Notebook: a nanobody against a bacterial acylphosphatase

The target is a bacterial acylphosphatase, a small enzyme that cleaves acyl phosphates. The binder is a nanobody of 113 residues. Both chains are numbered sequentially as shown, not by an antibody scheme.

Target sequence: MSIARRIVVRGRVQGVYFREGMRAEADRLGVSGWMRNLADGSVEAFLQGKPQAVEGLLEWAHRGPPMARVDGVQVKESHPDPGIEGFNRLPST

Starting nanobody sequence: QVQLVESGGGLVQPGRSLRLSCAASGYIYKFIYQAWYRQAPGKQRELVASIFRLGEIKYADSVKGRFTISRDNGKNTVYLQMNSLKPEDTAVYYCNVGTLSYWGQGTQVTVSS

Structure prediction before any mutation:
């Protein structure tokens, strides 16, 4: 069954193709959800899917793309939203 | 569910060493993301060291060359060897196992004259 997580990734994670890399990895793993840049320089995301897939995307998020420096990942449990399809970029806030 | 118990913290003088351990129970520990974070008073938790599933290791710049992360999957334990400790390393150290946010209660490390 699906699980969901709400995360915030801190570090040098904007302007380094983080969201592009995350979308590609989400697609490969079959994770749906969304992501967005936050004003404080972090990236926020909502991840849902099979537990193993969500765990894999979270591991990727701790590494990020080659130019990123990840200083921490906050993870909160959440509830799956069946209305979300694919892995989408939301407007920055 | 996974329960994590950190140990090995204490009060030490600058330049000394400590070895932290994090024992996990309840879940298979093999070949899974493992990390140490630390949190000083009034600061956010920061990533100190990670071992990724396939064995890649990363360190924060502030600890490179002084700290070493390792694991013993047979004992479900991850370690942090901390050499050449500095007052700036003073913090509660937390282990993190699995990307699904299993955390221990933390162990205090205080580096002071």
């Amino acid at each position: 069954m699906s699980i969901a997580r709400r995360i915030v990734v801190r570090g040098r994670v904007q302007g380094v193709y983080f969201r592009e890399g995350m979308r590609a990895e989400a697609d490969r793993l079959g994770v749906s959800g969304w992501m967005r840049n936050l004003a404080d320089g972090s990236v926020e995301a909502f991840l849902q899917g099979k537990p193993q897939a969500v765990e894999g995307l979270l591991e990727w998020a701790h590494r990020g793309p080659p130019m990123a420096r990840v200083d921490g990942v906050q993870v909160k449990e959440s509830h799956p939203d069946p209305g979300i399809e694919g892995f989408n970029r939301l407007p920055s806030t | 569910q996974v329960q994590l118990v950190e140990s090995g913290g204490g009060l030490v003088q600058p330049g000394r060493s400590l070895r932290l351990s994090c024992a996990a129970s309840g879940y298979i520990y093999k070949f899974i993301y493992q990390a140490w974070y630390r949190q000083a008073p009034g600061k956010q938790r920061e990533l100190v060291a990670s071992i990724f599933r396939l064995g890649e290791i990363k360190y924060a710049d502030s600890v490179k060359g002084r700290f070493t992360i390792s694991r013993d999957n047979g004992k479900n334990t991850v370690y942090l060897q901390m050499n050449s400790l500095k007052p700036e390393d003073t913090a509660v150290y937390y282990c993190n196992v699995g990307t699904l946010s299993y955390w221990g209660q933390g162990t205090q490390v205080t580096v002071s004259s």

The structures and the outcomes here are all computed; no measured affinity supports them.

In the starting model, the nanobody lies across a target helix (Glu55 to Arg63) and nearby strands. From CDR1, Tyr33 rests on the target's Glu59 and His62. From CDR2, Phe52 covers Glu59, His62 and Arg63, Arg53 forms a salt bridge and a backbone hydrogen bond with Glu59, and Glu56 forms a salt bridge with Arg63. From CDR3, the Thr99 side chain hydrogen-bonds to the backbone of Glu55, and Ser101 sits against Val75. The binder's framework joins in: Tyr37 meets Gly72 and Val73, Gln44 and Arg45 meet Arg10, and Leu47 pairs backbone to backbone with Asp71. Each mutant below is compared with the best design so far, which at first is this one.

1. Thr99Arg + Ser101Asp. This mutant is far inferior by the score, and the best design so far stays. Thr99 had bonded to the backbone of Glu55 and touched Leu58 and Glu59, while Ser101 had touched Val75. The mutant's model is too uncertain to show what replaces those contacts. Arg is much larger than Thr, so crowding against the helix is one possible reason, but the two changes cannot be separated.

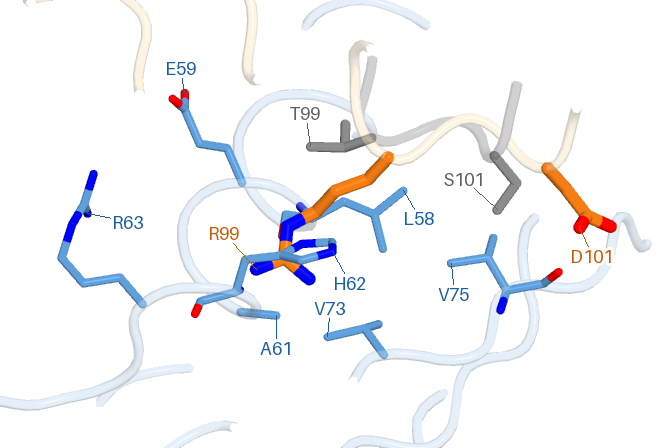
Close-up of Thr99Arg + Ser101Asp laid onto the earlier design's pose: old side chains gray, new ones orange, and the target's Leu58, Glu59, Ala61, His62, Arg63, Val73 and Val75 blue. Only one of the repeated predictions is pictured each time, with dashes for its possible hydrogen bonds; the text counts only contacts that most of the models share.

2. Phe52Arg + Ser101Asp. Predicted affinity is much lower, and the mutant is set aside. Phe52 had covered the target's Glu59, His62 and Arg63; no reliable pose shows where Arg52 goes. A positive charge placed beside Arg63 is probably unwelcome. Ser101Asp is present again, so the blame may be shared.

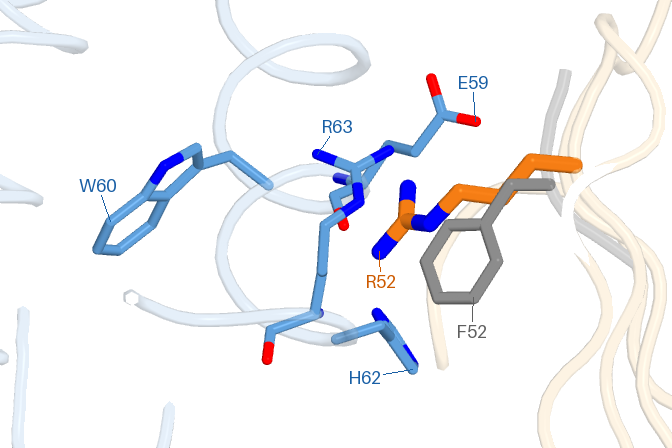
Close-up of Phe52Arg laid onto the earlier design's pose, with the target's Glu59, Trp60, His62 and Arg63.

3. Arg53Ser + Thr99Leu. By the score this mutant is far inferior, so the best design so far is unchanged. Arg53 had held Glu59 through both its backbone and its charge, and Thr99 had bonded to the backbone of Glu55. Neither new residue can be placed with confidence. Leu is bulkier than Thr and may fit poorly here, though Arg53Ser could matter as much.

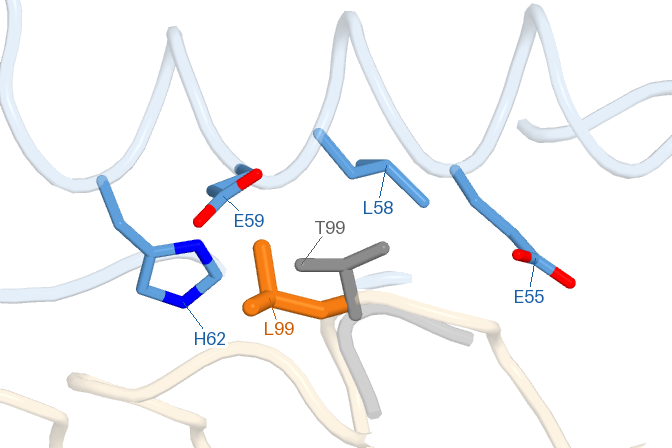
Close-up of Thr99Leu, with the target's Glu55, Leu58, Glu59 and His62.

4. Gly98Leu + Ser101Leu. This mutant is superior by the score and becomes the best design so far. Gly98 had only grazed Glu55; Leu98 now lies against Glu55, Leu58 and Glu59. Leu101 keeps the contact with Val75 and extends it to Lys76 and Glu77. In exchange, Thr99 gives up Leu58 and Glu59. The likely gain is greasy surface buried in CDR3, but the two changes arrive together and neither can claim the credit alone.

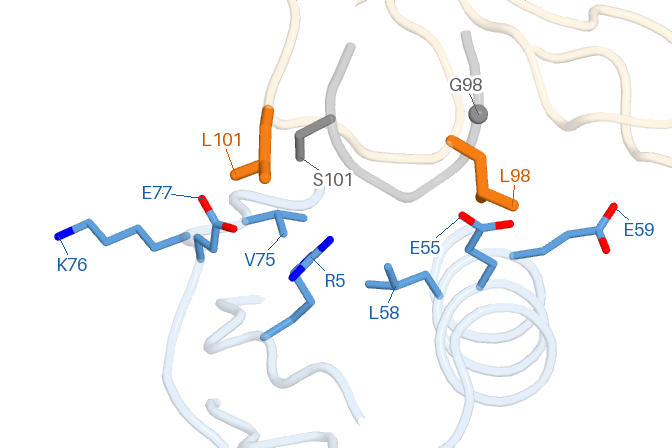
Close-up of Gly98Leu + Ser101Leu, with the target's Arg5, Glu55, Leu58, Glu59, Val75, Lys76 and Glu77.

5. Lys58Asn + Thr99Leu. Predicted affinity falls a long way, and the mutant is not carried forward. In the best design so far, Lys58 lightly touches the target's Arg63, and Thr99 does the same to Glu55 and Val75. Such slight contacts do not explain so large a loss, and the mutant's own pose is unreliable. Thr99Leu has now appeared in two poor pairs, with a different partner each time.

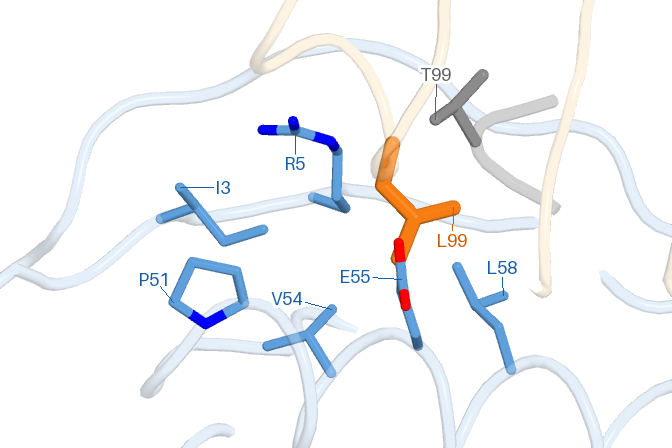
Close-up of Thr99Leu, with the target's Ile3, Arg5, Pro51, Val54, Glu55 and Leu58.

6. Leu54Phe + Leu98Trp. The mutant is far inferior by the score, and the Leu98 design remains the best so far. Leu54 had no steady contact with the target, whereas Leu98 lay against Glu55, Leu58 and Glu59. Trp is much larger than Leu and may not fit the same space. With no trustworthy pose, and with Leu54Phe alongside, that remains a guess.

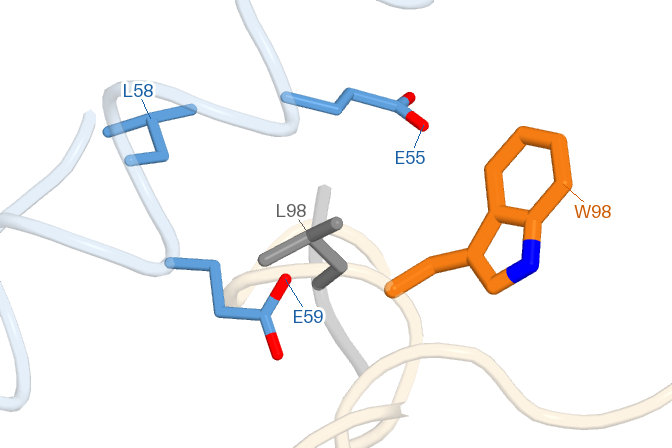
Close-up of Leu98Trp, with the target's Glu55, Leu58 and Glu59.

7. Arg53Gly + Glu56Asn. Predicted affinity is again much lower, and both changes are dropped. Arg53 had bonded to Glu59 by backbone and by charge, and Glu56 had formed a salt bridge with Arg63. Asn carries no charge to pair with Arg63, which probably hurts. The model does not settle on a pose, and the pair does not show how much Arg53Gly adds.

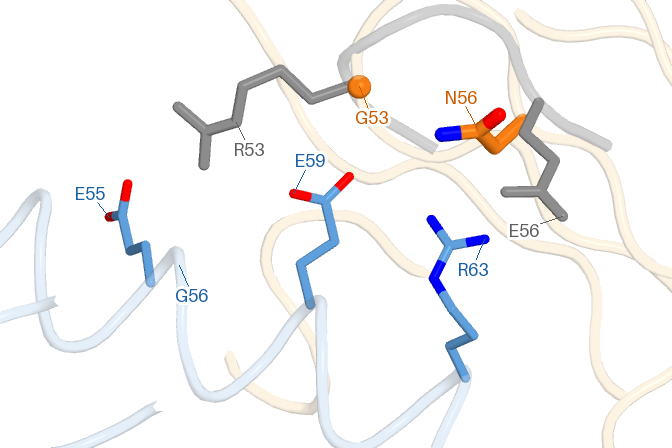
Close-up of Arg53Gly + Glu56Asn laid onto the earlier design's pose, with the target's Glu55, Gly56, Glu59 and Arg63.

8. Phe52Met + Leu101Ile. By the score the mutant is far inferior, and the best design so far stands. Phe52 had covered Glu59, His62 and Arg63; Leu101 had covered Val75, Lys76 and Glu77. Both new residues are still greasy, but Met lacks the flat aromatic ring of Phe, which may matter beside His62 and Arg63. The contacts of the mutant cannot be read, and Leu101Ile is not cleared.

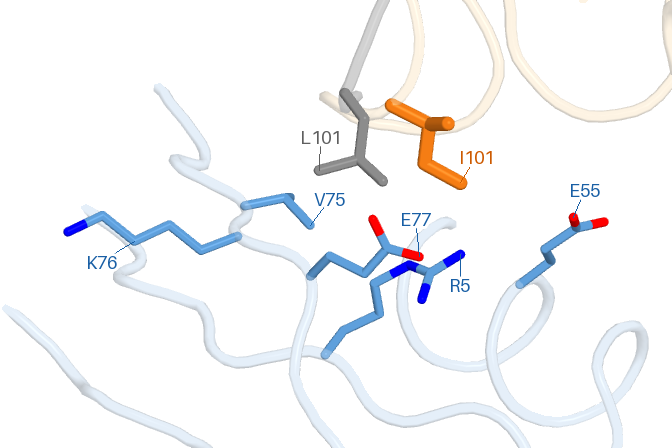
Close-up of Leu101Ile laid onto the earlier design's pose, with the target's Arg5, Glu55, Val75, Lys76 and Glu77.

9. Tyr33Phe + Glu56Asp. This mutant too is far inferior, with much lower predicted affinity, and is discarded. Tyr33 had rested on Glu59 and His62, and Glu56 had paired with Arg63. Asp keeps the negative charge but is shorter than Glu, so it may fall short of Arg63. No dependable pose is available to check this.

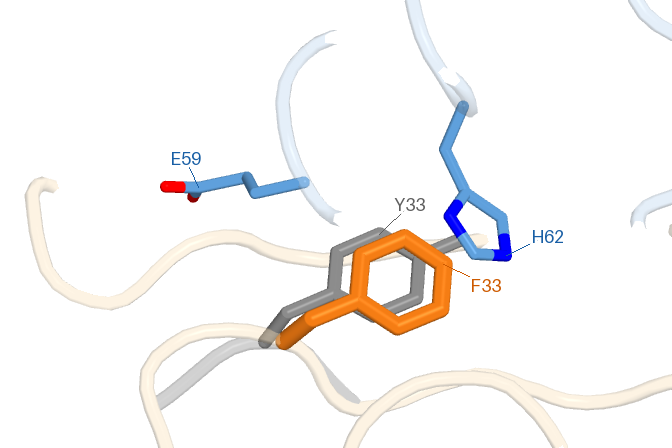
Close-up of Tyr33Phe laid onto the earlier design's pose, with the target's Glu59 and His62.

10. Arg53Ser + Thr99Tyr. The score puts this mutant far below the best design so far, which is kept. Arg53 had held Glu59, while Thr99 only skimmed Glu55 and Val75. Tyr is far bulkier than Thr and may crowd the spot, but Arg53Ser is also present, and the new contacts are too uncertain to read.

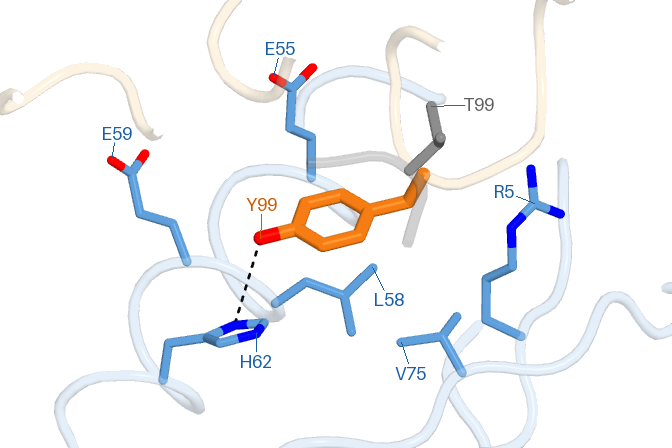
Close-up of Thr99Tyr, with the target's Arg5, Glu55, Leu58, Glu59, His62 and Val75.

11. Tyr33Phe + Tyr102Val. This mutant is superior by the score and becomes the new best design so far. Phe33 rests on Glu59 and His62 just as Tyr33 did, and residue 102 has no steady target contact before or after. The contacts therefore do not explain the gain, nor which change brings it. The result does cast doubt back on mutant 9: the same Tyr33Phe is acceptable here, so Glu56Asp is the likelier culprit there.

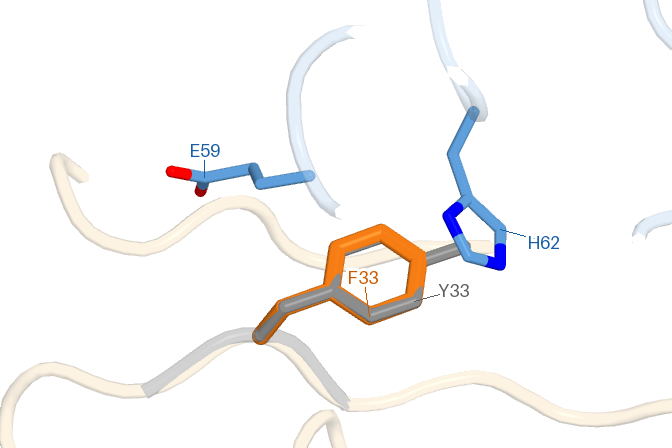
Close-up of Tyr33Phe, with the target's Glu59 and His62.

12. Phe33Tyr + Arg53Gly. Predicted affinity drops sharply, and the best design so far keeps Phe33 and Arg53. In that design, Arg53 holds Glu59 by a backbone hydrogen bond only; the salt bridge is no longer seen. Gly makes the backbone more flexible, which could weaken that bond. The mutant's pose is not firm enough to tell, and the return to Tyr33 may contribute.

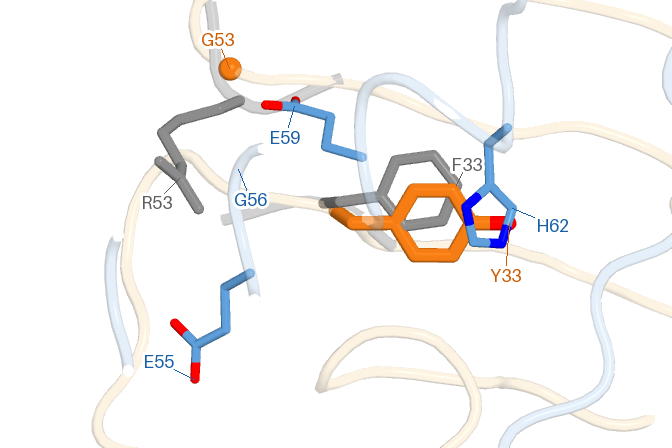
Close-up of Phe33Tyr + Arg53Gly laid onto the earlier design's pose, with the target's Glu55, Gly56, Glu59 and His62.

13. Arg53Gln + Leu100Ile. Predicted affinity is about the same, and the best design so far is retained. Gln53 keeps the backbone hydrogen bond to Glu59, and residue 100 touches nothing steadily in either version. Elsewhere, Leu98 gains Glu55 while Tyr37 loses Gly72. Because the bond at 53 comes from the backbone, it probably does not need the charge of Arg.

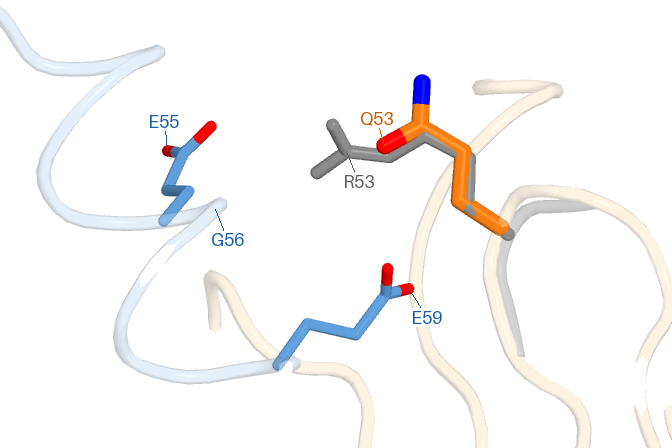
Close-up of Arg53Gln, with the target's Glu55, Gly56 and Glu59.

14. Thr99Arg + Leu101Tyr. The mutant is plainly inferior by the score and is not kept. Yet Arg99 gains a salt bridge with Glu55, where Thr99 had only brushed Arg5 and Glu55. At 101, Leu had lain against Arg5 and Glu77; Tyr touches Val75 instead. The new salt bridge evidently does not pay for what the pair costs, perhaps because both side chains are larger than those they replace.

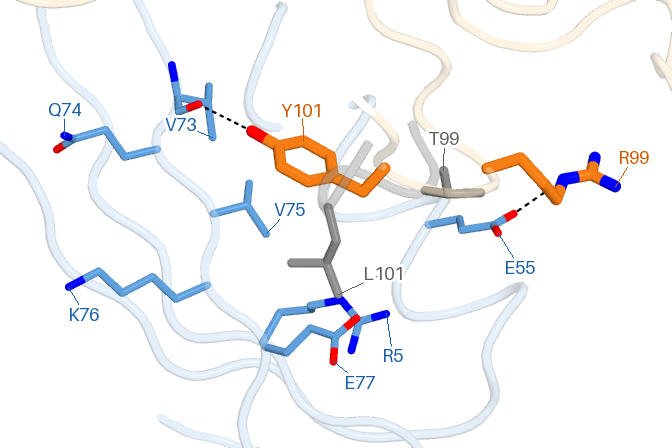
Close-up of Thr99Arg + Leu101Tyr, with the target's Arg5, Glu55, Val73, Gln74, Val75, Lys76 and Glu77.

15. Phe33Asn + Arg53Lys. By the score this mutant is far inferior, and nothing is carried forward. Phe33 had rested on Glu59 and His62, and Arg53 had made its backbone bond to Glu59. Asn is small and polar, likely a poor stand-in for an aromatic ring. Lys53 keeps the positive charge, but its part in the loss is unknown, since no pose can be relied on.

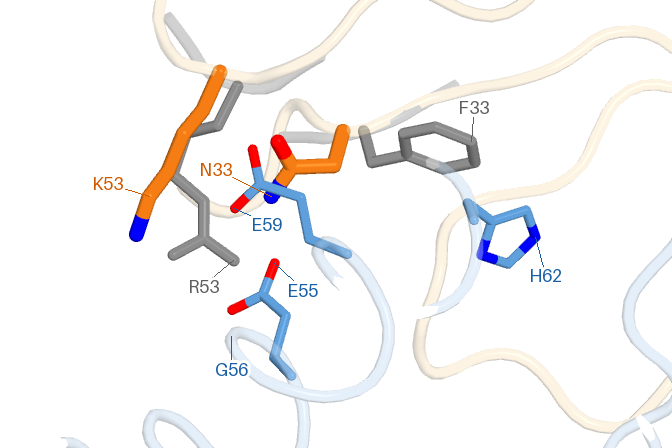
Close-up of Phe33Asn + Arg53Lys, with the target's Glu55, Gly56, Glu59 and His62.

16. Phe52Lys + Leu100Ile. Predicted affinity is far lower, and Phe52 stays in the best design so far. Leu100Ile did no harm beside Arg53Gln, so suspicion falls on Phe52Lys. Phe52 had covered Glu59, His62 and Arg63; Lys brings a positive charge close to Arg63, which probably repels it. The mutant's pose is too unsure to confirm this.

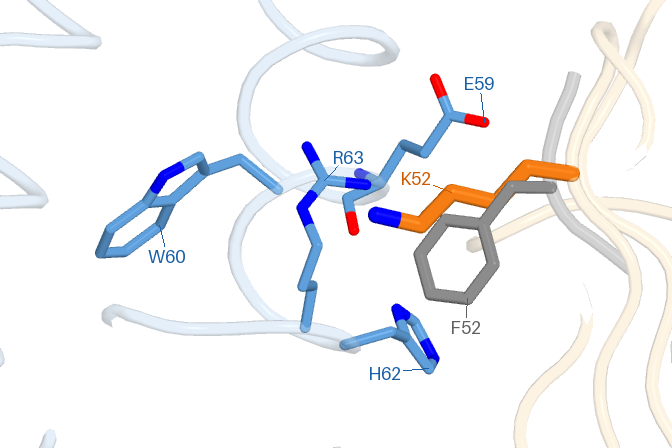
Close-up of Phe52Lys laid onto the earlier design's pose, with the target's Glu59, Trp60, His62 and Arg63.

17. Phe33Tyr + Phe52Leu. Again the mutant is far inferior by the score, and the best design so far holds. Both residues had lain on Glu59 and His62, with Phe52 also reaching Arg63. Leu is greasy but not aromatic, so the missing ring is a plausible reason. The model gives no secure contacts, and Phe33Tyr may share the blame.

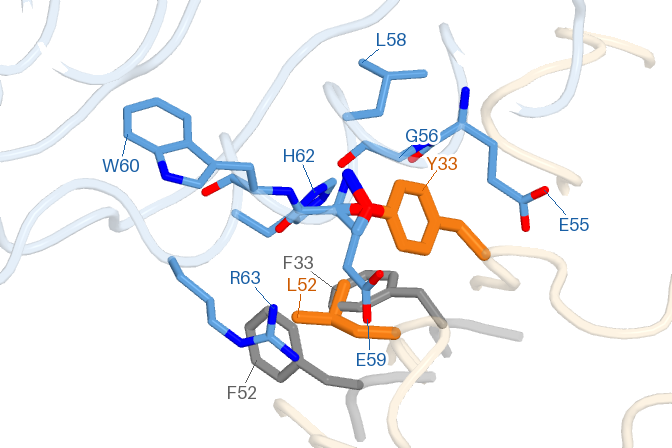
Close-up of Phe33Tyr + Phe52Leu, with the target's Glu55, Gly56, Leu58, Glu59, Trp60, His62 and Arg63.

18. Lys58Tyr + Leu100Tyr. Predicted affinity is much lower, and the mutant is dropped. Lys58 loses only its light touch on Arg63, and residue 100 has no steady contact before or after. The contacts do not account for the size of the loss.

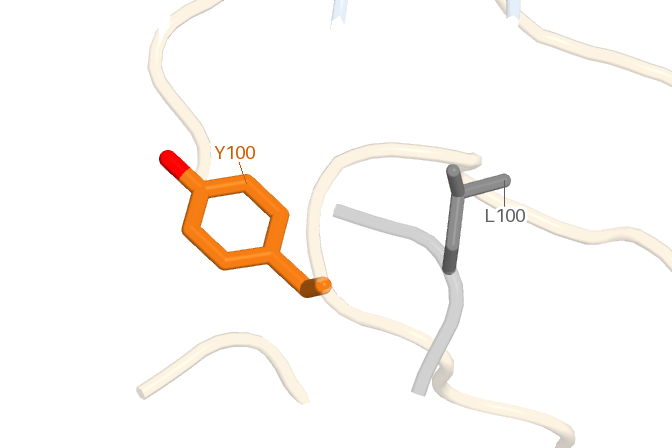
Close-up of Leu100Tyr, with the old binder laid onto the new pose; no target residue is near enough to be drawn.

19. Phe33Leu + Leu101Trp. This mutant is far inferior by the score, and the best design so far is unchanged. Leu33 keeps His62 but loses Glu59. Trp101 trades Arg5 and Glu77 for His62 and Val75, and its side chain hydrogen-bonds to the backbone of Val75; Tyr37 also loses Gly72. Trp's bulk may disturb the fit around it, and the added bond does not make up for the pair's losses.

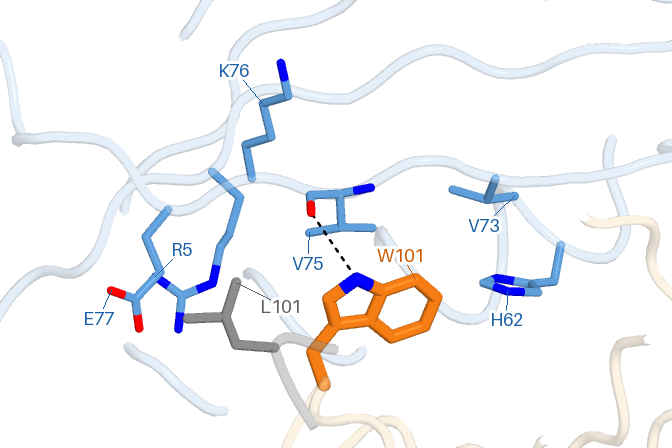
Close-up of Leu101Trp, with the target's Arg5, His62, Val73, Val75, Lys76 and Glu77.

The overall best is mutant 11, which carries Tyr33Phe, Gly98Leu, Ser101Leu and Tyr102Val. It is far superior to the starting design by the score, though its modelled interface earns only moderate confidence.

Final nanobody sequence: QVQLVESGGGLVQPGRSLRLSCAASGYIYKFIFQAWYRQAPGKQRELVASIFRLGEIKYADSVKGRFTISRDNGKNTVYLQMNSLKPEDTAVYYCNVLTLLVWGQGTQVTVSS

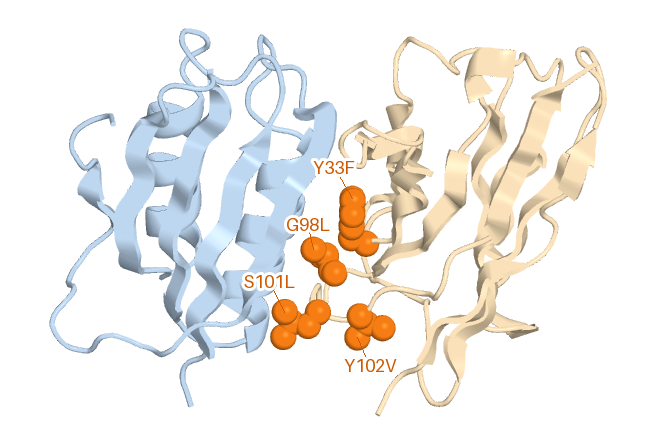
The whole final complex, with the target pale blue, the binder pale orange, and the side chains that differ from the start shown as orange spheres.

What this target wants from a binder, as far as the predictions favor anything, begins with an aromatic surface over the helix. Phe at 52 covers Glu59, His62 and Arg63, and every mutant that replaces it, with Arg, Met, Lys or Leu, does far worse. The case is clearest for Lys. At 33, Phe serves well on Glu59 and His62; Asn and Leu appear only in poor pairs.

Next comes a negative charge for Arg63. Glu56 supplies it, and shortening it to Asp looks costly. At 53, the backbone bond to Glu59 seems to matter more than charge, since Gln is tolerated; Ser, Gly and Lys appear only in poor pairs, so their own effects are unknown.

In CDR3, Leu at 98 and 101 favors the helix and the strand around Val75. Trp at 98, and Ile, Tyr or Trp at 101, occur only in losing pairs, as does Asp at 101 in the starting design. Thr99 is best left small: Leu, Tyr and Arg all fare badly in company, even when Arg gains a salt bridge.

The framework contacts of Tyr37, Gln44, Arg45 and Leu47 with the target's Arg10 and its stretch from Asp71 to Val73 are never changed directly, so keeping them is prudent rather than proven. Finally, positions with little contact are not free to vary: the Tyr pair at 58 and 100 is predicted to be costly, for reasons the contacts do not show.